A helical minibinder against a glycolipid-binding protein

An arginine projects from a loop of the glycolipid-binding protein of Anseongella ginsenosidimutans, just ahead of a short helix bearing a leucine and a phenylalanine. Together with the neighboring strands, these residues formed the site addressed by a 73-residue minibinder. Nothing was tested at the bench: the structures and all effects on binding were computed.

Target sequence: MNAILHWKGCEYASRESCRITVSSECMEAVSTIEGSYRDIAYLVKYRILANSYWEVTGFSIESQINGEEHKIVLQSNGKGDWTTDGGRPIELFKGCIDIDISLTPFTNTLLIRRLDLSLGEASEIQVLYLDILNGETKPVRQKYTRMSPAQYLYENVPNNFEALITVDSDGLVIDYPELFKRT

Starting binder: VSAEGLTNEEFRDIIYNLAIRMIQKALSSGDREASDDYIDATDEAARIVRENGDPNSEAAARLLRFALSLLNR

Structure prediction before any mutation:
């Protein structure tokens, strides 16, 4: 599969253009996000690599936030063992297979595809959360429940936020209520 | 809890939050030596949390002082 997807952020006042390439061996996503939030202007470019099981094996995020540049590059064995670009293990992130980038709905597809939930099935997971605007990277717990063929209930754990996410047949987000919409 | 004592749960929470702050410094640093120092500190913090370390121990005191000195740089 080779596709270009577009999302508009509602609360973020943003636009994203994401190129996704899926082969028999891996997935690559390369994306550019431009927007603003509460007068904070940002430009974010990310690259995500995953294996054929949709397990994240690496990512890079380059951002400009109010003119300040930031970069993060991490690698993984796909099984929750994370290293810096220089190969230094980060024990704190052990067990997080998936990532969640705060400014895009694309990373929700990673979890949806990897979990491969049956209708009505729920899974609670530990995810590496990347809060780009606040410069925070940390493990968090999340829960996904497949509510219908095309809808997944996302919950923070403990539940202080939830959303019913609508996806296409490839698990790519169509509607993340009040946050992101496919254009 | 008294001035000399934290419960083990309170201690783990404090150490975990320090680890989160230290790893953010490591990931944002352009200085590789400074980044490695922050990662070393987070590895020690993770070990203490995992082993239910004594909050009143000399090791805990040293880690907290060391972590605070790095975060104030």
């Amino acid at each position: 599969m080779n596709a270009i997807l577009h999302w508009k952020g509602c609360e973020y006042a943003s636009r994203e253009s994401c190129r996704i390439t899926v082969s028999s061996e891996c997935m690559e996503a390369v994306s550019t996000i431009e927007g603003s939030y509460r007068d904070i202007a940002y430009l974010v470019k990310y690259r995500i690599l995953a294996n054929s099981y949709w397990e994240v094996t690496g990512f890079s995020i380059e951002s400009q936030i109010n003119g300040e540049e930031h970069k993060i590059v991490l690698q993984s064995n796909g099984k929750g063992d994370w290293t810096t670009d220089g190969g230094r293990p980060i024990e704190l992130f052990k067990g997080c297979i998936d990532i969640d980038i705060s400014l895009t709905p694309f990373t929700n597809t990673l979890l949806i595809r990897r979990l491969d939930l049956s209708l009505g099935e729920a899974s609670e997971i530990q995810v590496l959360y990347l809060d780009i605007l606040n410069g925070e990277t940390k493990p968090v717990r999340q829960k996904y429940t497949r509510m219908s063929p095309a809808q997944y209930l996302y919950e923070n754990v403990p539940n202080n936020f939830e959303a019913l996410i609508t996806v296409d047949s490839d698990g790519l987000v169509i509607d993340y209520p009040e946050l992101f919409k496919r254009t | 809890v008294s001035a000399e004592g934290l419960t083990n749960e309170e201690f783990r929470d404090i150490i975990y939050n320090l680890a989160i702050r230290m790893i953010q410094k490591a990931l944002s640093s352009g200085d590789r030596e400074a980044s490695d120092d922050y990662i070393d500190a987070t590895d020690e913090a993770a070990r203490i949390v995992r082993e239910n370390g004594d909050p009143n121990s000399e090791a805990a005191a040293r880690l907290l002082r060391f972590a605070l000195s790095l975060l104030n740089r």

In the starting model, binder helix 2 met that arginine, target R88, with salt bridges from D36, D40 and D43 and a nonpolar contact from I39. On binder helix 1, Y16 and A19 rested against target L92, I23 against I90, L92 and F93, and L27 against F93 and T137. Binder I20 lay on target K138, and Q24 was hydrogen-bonded to E136. Each mutant was made from the current lead, initially this design, and compared with it. Changes always refer to binder residues.

The first mutant, A46→V on helix 2, was a better predicted binder. The alanine had only grazed target E91, whereas valine reached L92. Its extra methyl groups probably covered more of the leucine, a gain that seemed to outweigh the loss of the hydrogen bond between binder Q24 and target E136. This mutant became the current lead.

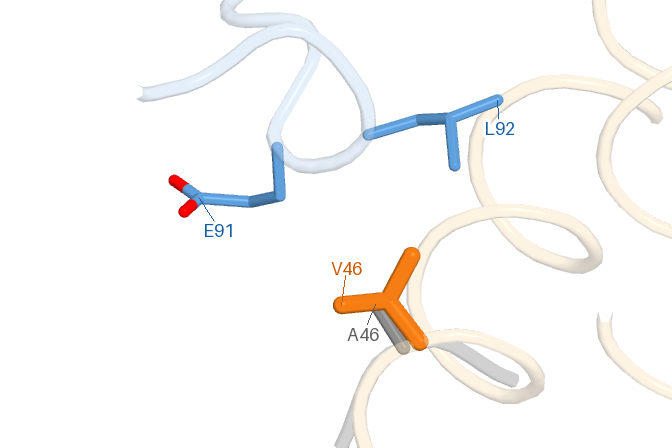
Close-up of A46→V beside target E91 and L92, with the old side chain in gray, the new one in orange and target residues in blue. In every panel, a dashed line is a polar contact in that particular model; the text follows the consensus of the predictions, so the two can differ.

L27→F on helix 1 left predicted binding about the same. In the current lead the leucine touched target F93, and the larger ring added I72, L74, I90 and T137. An aromatic group suits such a largely nonpolar patch, so the contacts did not explain the lack of benefit. The change was not kept.

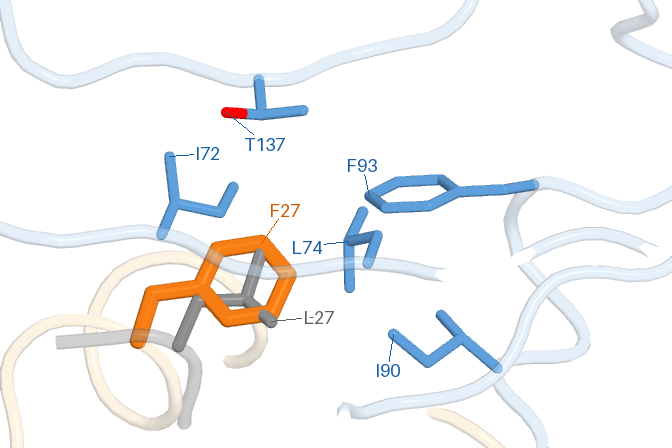
L27→F with target I72, L74, I90, F93 and T137.

A mutant combining Q24→E, D36→N and R50→N underperformed in silico. Binder Q24 had been hydrogen-bonded to the backbone of target T137, and glutamate gave up that bond while placing a negative charge near E136. At position 36, the salt bridge to target R88 became a neutral hydrogen bond, and N50 lost the arginine's faint contact with E91. Charge repulsion and weaker attraction were both plausible causes, but could not be separated.

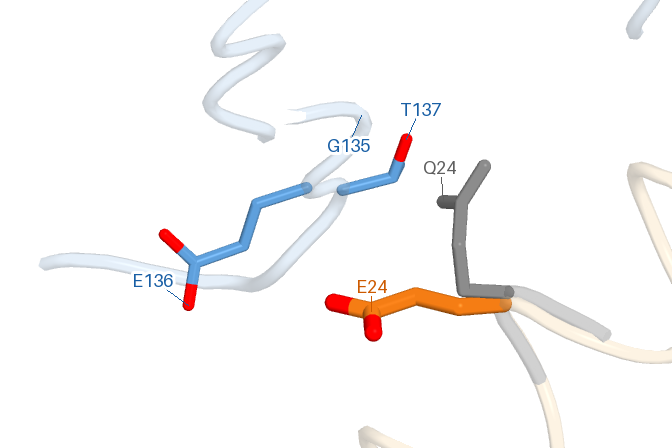
Q24→E with target G135, E136 and T137.

Together, Q24→K, D36→S, I39→M and D40→E were predicted to impair binding severely. The model found no reliable placement for the binder, so the new contacts were unknown. Three of the changes altered residues around target R88: serine removed a charge, glutamate lengthened an acidic side chain, and methionine replaced a branched group with a flexible one. Disturbing them all at once may have cost more than a lysine near target E136 could repay.

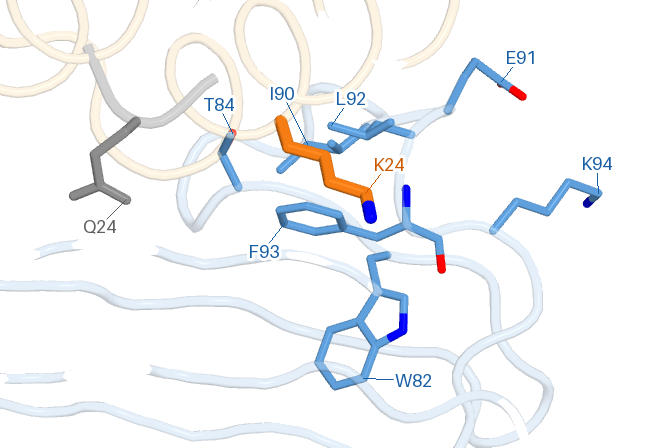
Q24→K, laid onto the earlier design's pose, with target residues including I90, E91, L92 and F93.

With Y16→R, I20→S and D36→T, the binder was far less likely to bind, by the model, and its position was uncertain. Y16 had covered target L92, I20 had lain against E136 and K138, and D36 had paired with R88. The mutant thus made two packing residues more polar and removed an acid, any of which could have contributed.

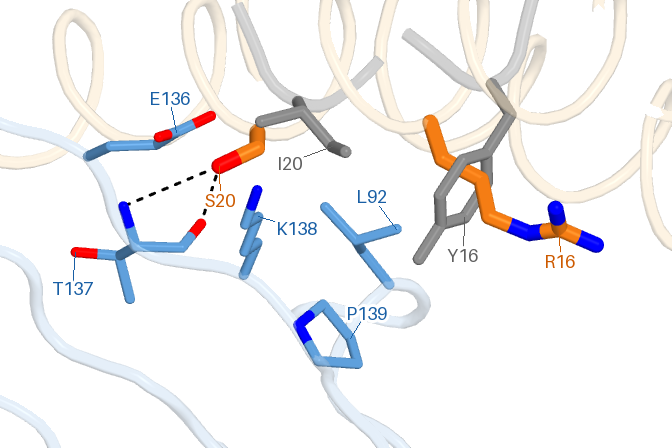
I20→S and Y16→R with target L92 and E136 through P139.

The combination Q24→N, L27→R and V46→P gave a much poorer predicted binder, with no dependable docked structure. Asparagine may have been too short for the glutamine's bond to the target T137 backbone, and arginine brought a charge to the position facing F93. Proline, which lacks a backbone amide hydrogen, could have distorted helix 2 where valine had met target L92.

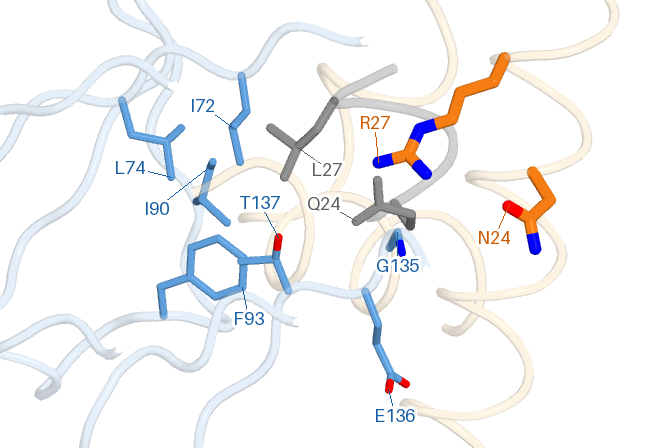
L27→R and Q24→N, laid onto the earlier design's pose, with target residues including I72, F93 and E136.

On its own, L27→A was predicted to bind more weakly. Contact with target F93 disappeared, and the alanine instead touched I72 and L74 and formed a backbone-to-backbone hydrogen bond with V73. Binder Q24 gained a hydrogen bond to target T137, S28 gained one to the K71 backbone, and R32 met G86. These contacts suggested that the binder had shifted toward the strand without making up for the leucine's packing. The current lead still differed from the start only by V46.

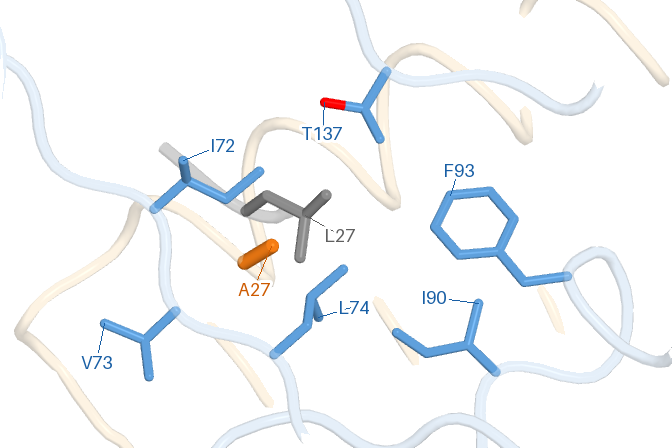
L27→A with target I72, V73, L74, I90, F93 and T137.

The next mutant carried Y16→F, S28→R, D43→N and R47→I, and it outperformed the current lead in silico. F16 stayed on target L92 without the tyrosine hydroxyl. Positions 28 and 47 had made no persistent contact, but R28 now lay against target H70 and hydrogen-bonded to it, while I47 rested on E91. N43 exchanged the salt bridge with target R88 for hydrogen bonds to the backbone of P89 and E91. Unlike aspartate, asparagine can donate such bonds, and it brings no negative charge to the neighboring E91. Binder Q24 also gained a bond to the target N134 backbone, and D36 packed against R88. No single change could be credited, and all four were carried forward.

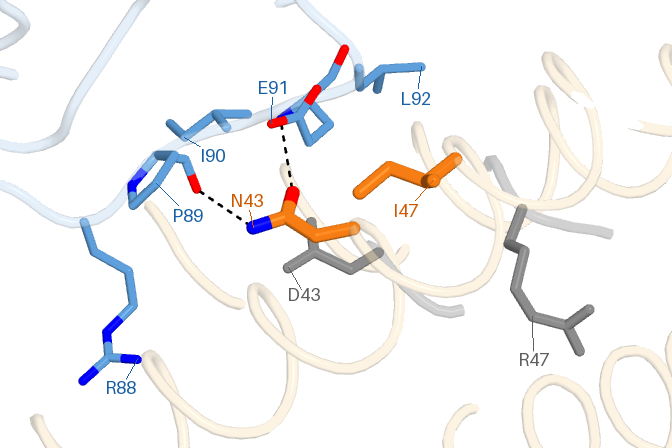
D43→N and R47→I with target R88 through L92.

L27→F, D36→A and I47→A together made no appreciable difference to predicted binding. The ring again spread from target F93 to I72, L74, I90 and T137. A36 still touched target R88 but could form no salt bridge, and A47 no longer reached E91. Binder I23 lost contact with target I90 and L92, and R28 stopped packing against H70. Gains and losses may have cancelled, but the D36 salt bridge was evidently dispensable in this setting. The current lead was retained.

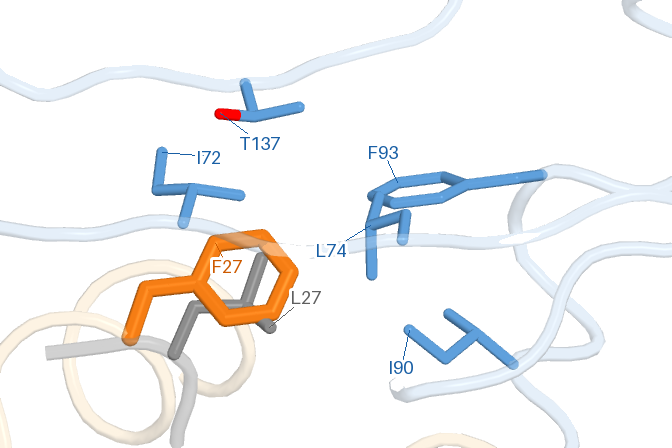
L27→F with target I72, L74, I90, F93 and T137.

The single change N43→K was predicted to bind far more weakly. The asparagine's hydrogen bonds to the target P89 and E91 backbone were lost, and lysine put a positive charge close to R88. The effects spread, as binder I23 left target L92, Q24 lost its bond to N134, and I47 left E91. Repulsion and extra length probably unseated the helices at a position where the shorter aspartate and asparagine had both fitted.

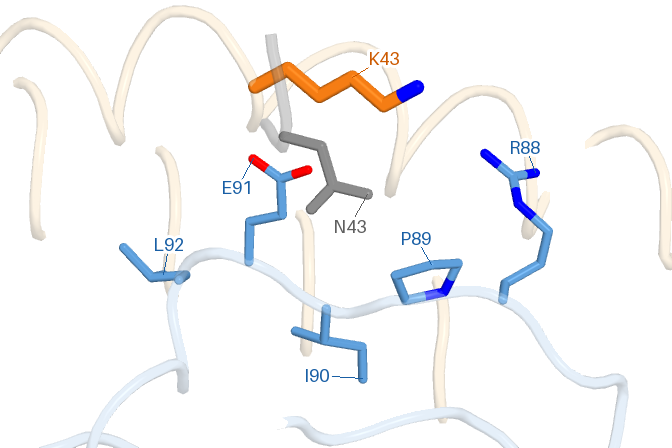
N43→K with target R88 through L92.

I39→K, one turn back along helix 2, yielded a much poorer predicted binder that the model could not dock convincingly. The isoleucine had rested against target R88, whose side chain offers a hydrocarbon stem and a flat face as well as a charge. Lysine probably spoiled that packing and repelled the arginine.

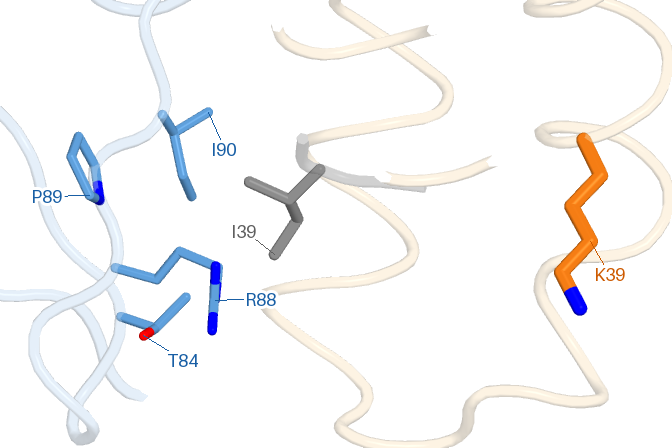
I39→K, laid onto the earlier design's pose, with target T84, R88, P89 and I90.

Introducing Q24→I, R32→N and R50→E made the binder much less likely to bind, by the model, and left its placement unresolved. In the current lead, Q24 bonded to the backbone of target N134 and G135, which an isoleucine side chain cannot do. R50 bonded to the target E91 backbone, and glutamate would replace that donor with an acid near another acid. R32 had no lasting contact, making the other two changes the likelier causes.

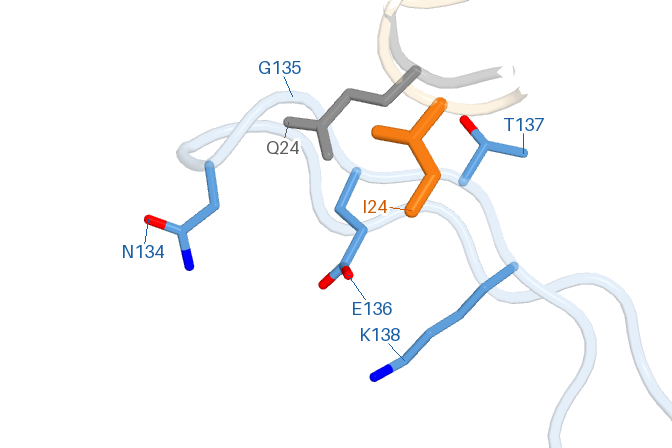
Q24→I, laid onto the earlier design's pose, with target N134 through K138.

The mutant with I23→W, D36→E and V46→W underperformed badly in silico and had no trustworthy pose. I23 had fitted against target I90, L92 and F93, and V46 against E91 and L92. Tryptophans at these close contacts may have held the surfaces apart. Glutamate preserved the charge facing target R88 but altered its reach, with unknown effect.

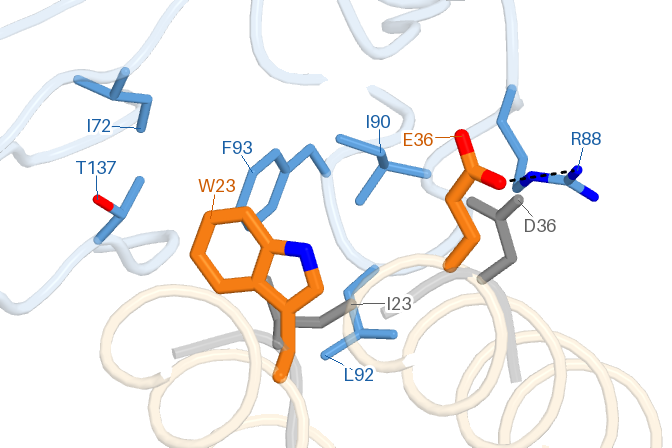
I23→W and D36→E with target residues including R88, I90, L92 and F93.

I23→L, L27→F and A60→G were jointly predicted to improve binding. L23 kept the isoleucine's contacts with target I90, L92 and F93, while F27 extended from F93 to I72, L74 and I90. Position 60, on helix 3, had no stable target contact before or after. Since F27 had brought no net gain in earlier mutants, the differently branched leucine a turn away may have helped the ring settle, although no mutant isolated that effect or excluded a role for glycine. All three changes entered the current lead.

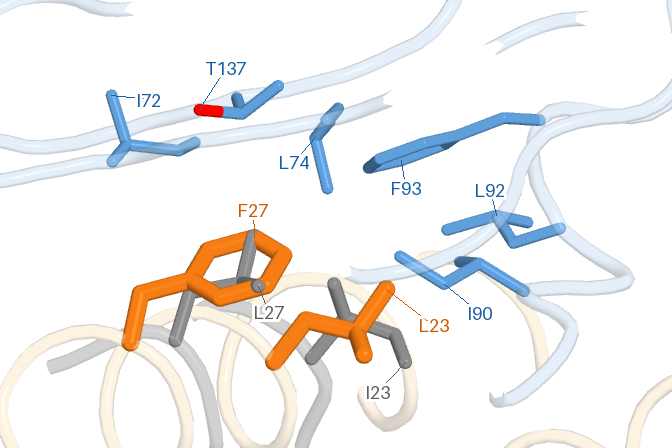
L27→F and I23→L with target I72, L74, I90, L92, F93 and T137.

Predicted binding was greatly impaired by A19→V, D36→N and N43→S, and no clear binding arrangement emerged. Valine may have crowded target L92 where alanine had fitted. Serine may have fallen short of the P89 and E91 backbone, and N36 could not preserve the salt bridge to target R88.

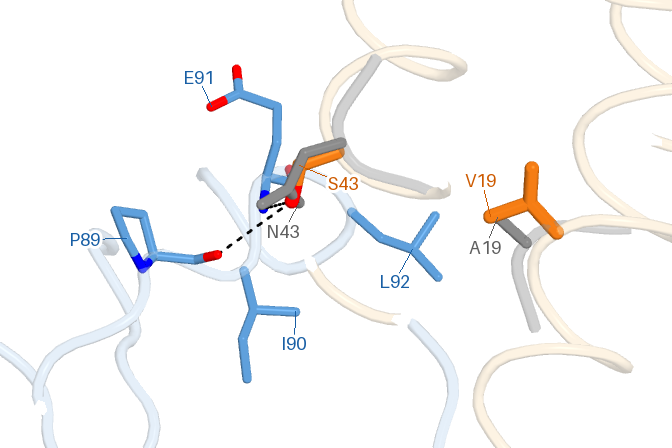
N43→S and A19→V with target P89 through L92.

F27→N, I39→F and N43→H produced a far poorer predicted binder, again without a credible complex. A small polar group replaced the ring covering target I72, L74, I90 and F93. Bulkier rings meanwhile replaced the residues against target R88 and the adjoining backbone. Lost packing and crowding were both possible explanations.

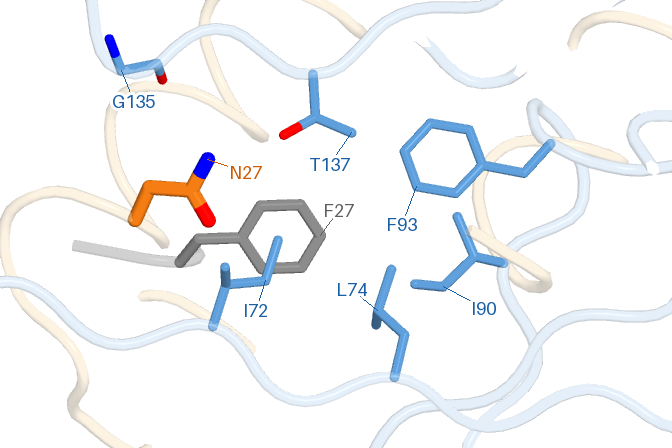
F27→N, laid onto the earlier design's pose, with target residues including I72, L74, I90 and F93.

A mutant bearing F16→A, A19→E and N43→A was predicted to bind much more weakly and could not be placed with confidence. It removed a ring from target L92, introduced a charge beside that same leucine, and eliminated the side-chain hydrogen bonds to the P89 and E91 backbone. Their separate costs were unknown.

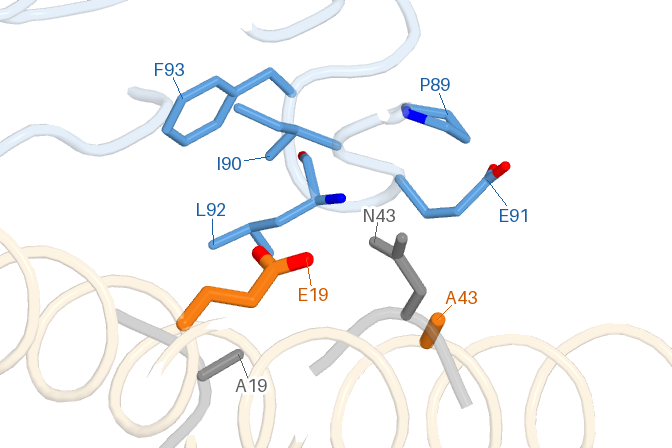
N43→A and A19→E with target P89 through F93.

The best design was therefore the mutant that introduced I23→L, L27→F and A60→G, which also retained A46→V, Y16→F, S28→R, D43→N and R47→I. It was a far better predicted binder than the start, and its interface was modelled with confidence.

Final binder: VSAEGLTNEEFRDIIFNLAIRMLQKAFRSGDREASDDYIDATNEAVIIVRENGDPNSEAGARLLRFALSLLNR

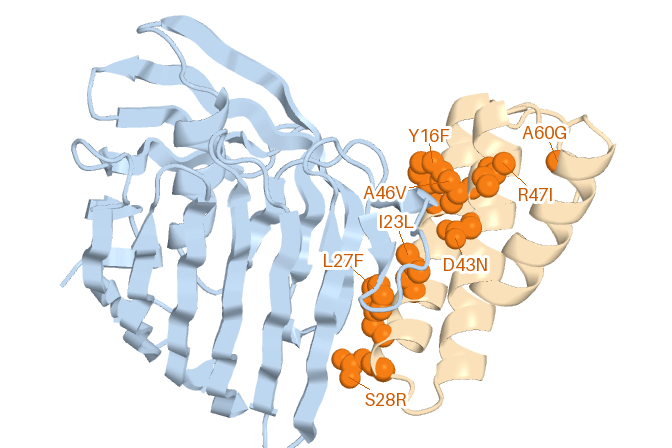
The final complex, with the target in pale blue, the binder in pale orange and side chains that differ from the start as orange spheres.

The predictions favored a nonpolar surface fitted around target L92 and F93: an aromatic residue at binder position 16, alanine at 19, leucine at 23 and valine at 46. Position 27 needed enough bulk to reach F93, with phenylalanine alongside L23 also covering I72, L74 and I90. Target R88 was met by nonpolar I39 and acidic D36 and D40, although D36 could be replaced in one combination. At the edges, the favored design offered hydrogen-bond donors, with Q24, N43 and R50 reaching the target backbone and R28 reaching H70, while I20 and I47 packed against K138 and E91.

The clearest things to avoid, by the model, were lysine at binder positions 39 or 43, beside target R88, and trimming position 27 to alanine. Evidence from combined changes also argued, less firmly, against an acid at 24, polar or charged groups on the nonpolar face, tryptophan at 23 or 46, and proline within helix 2.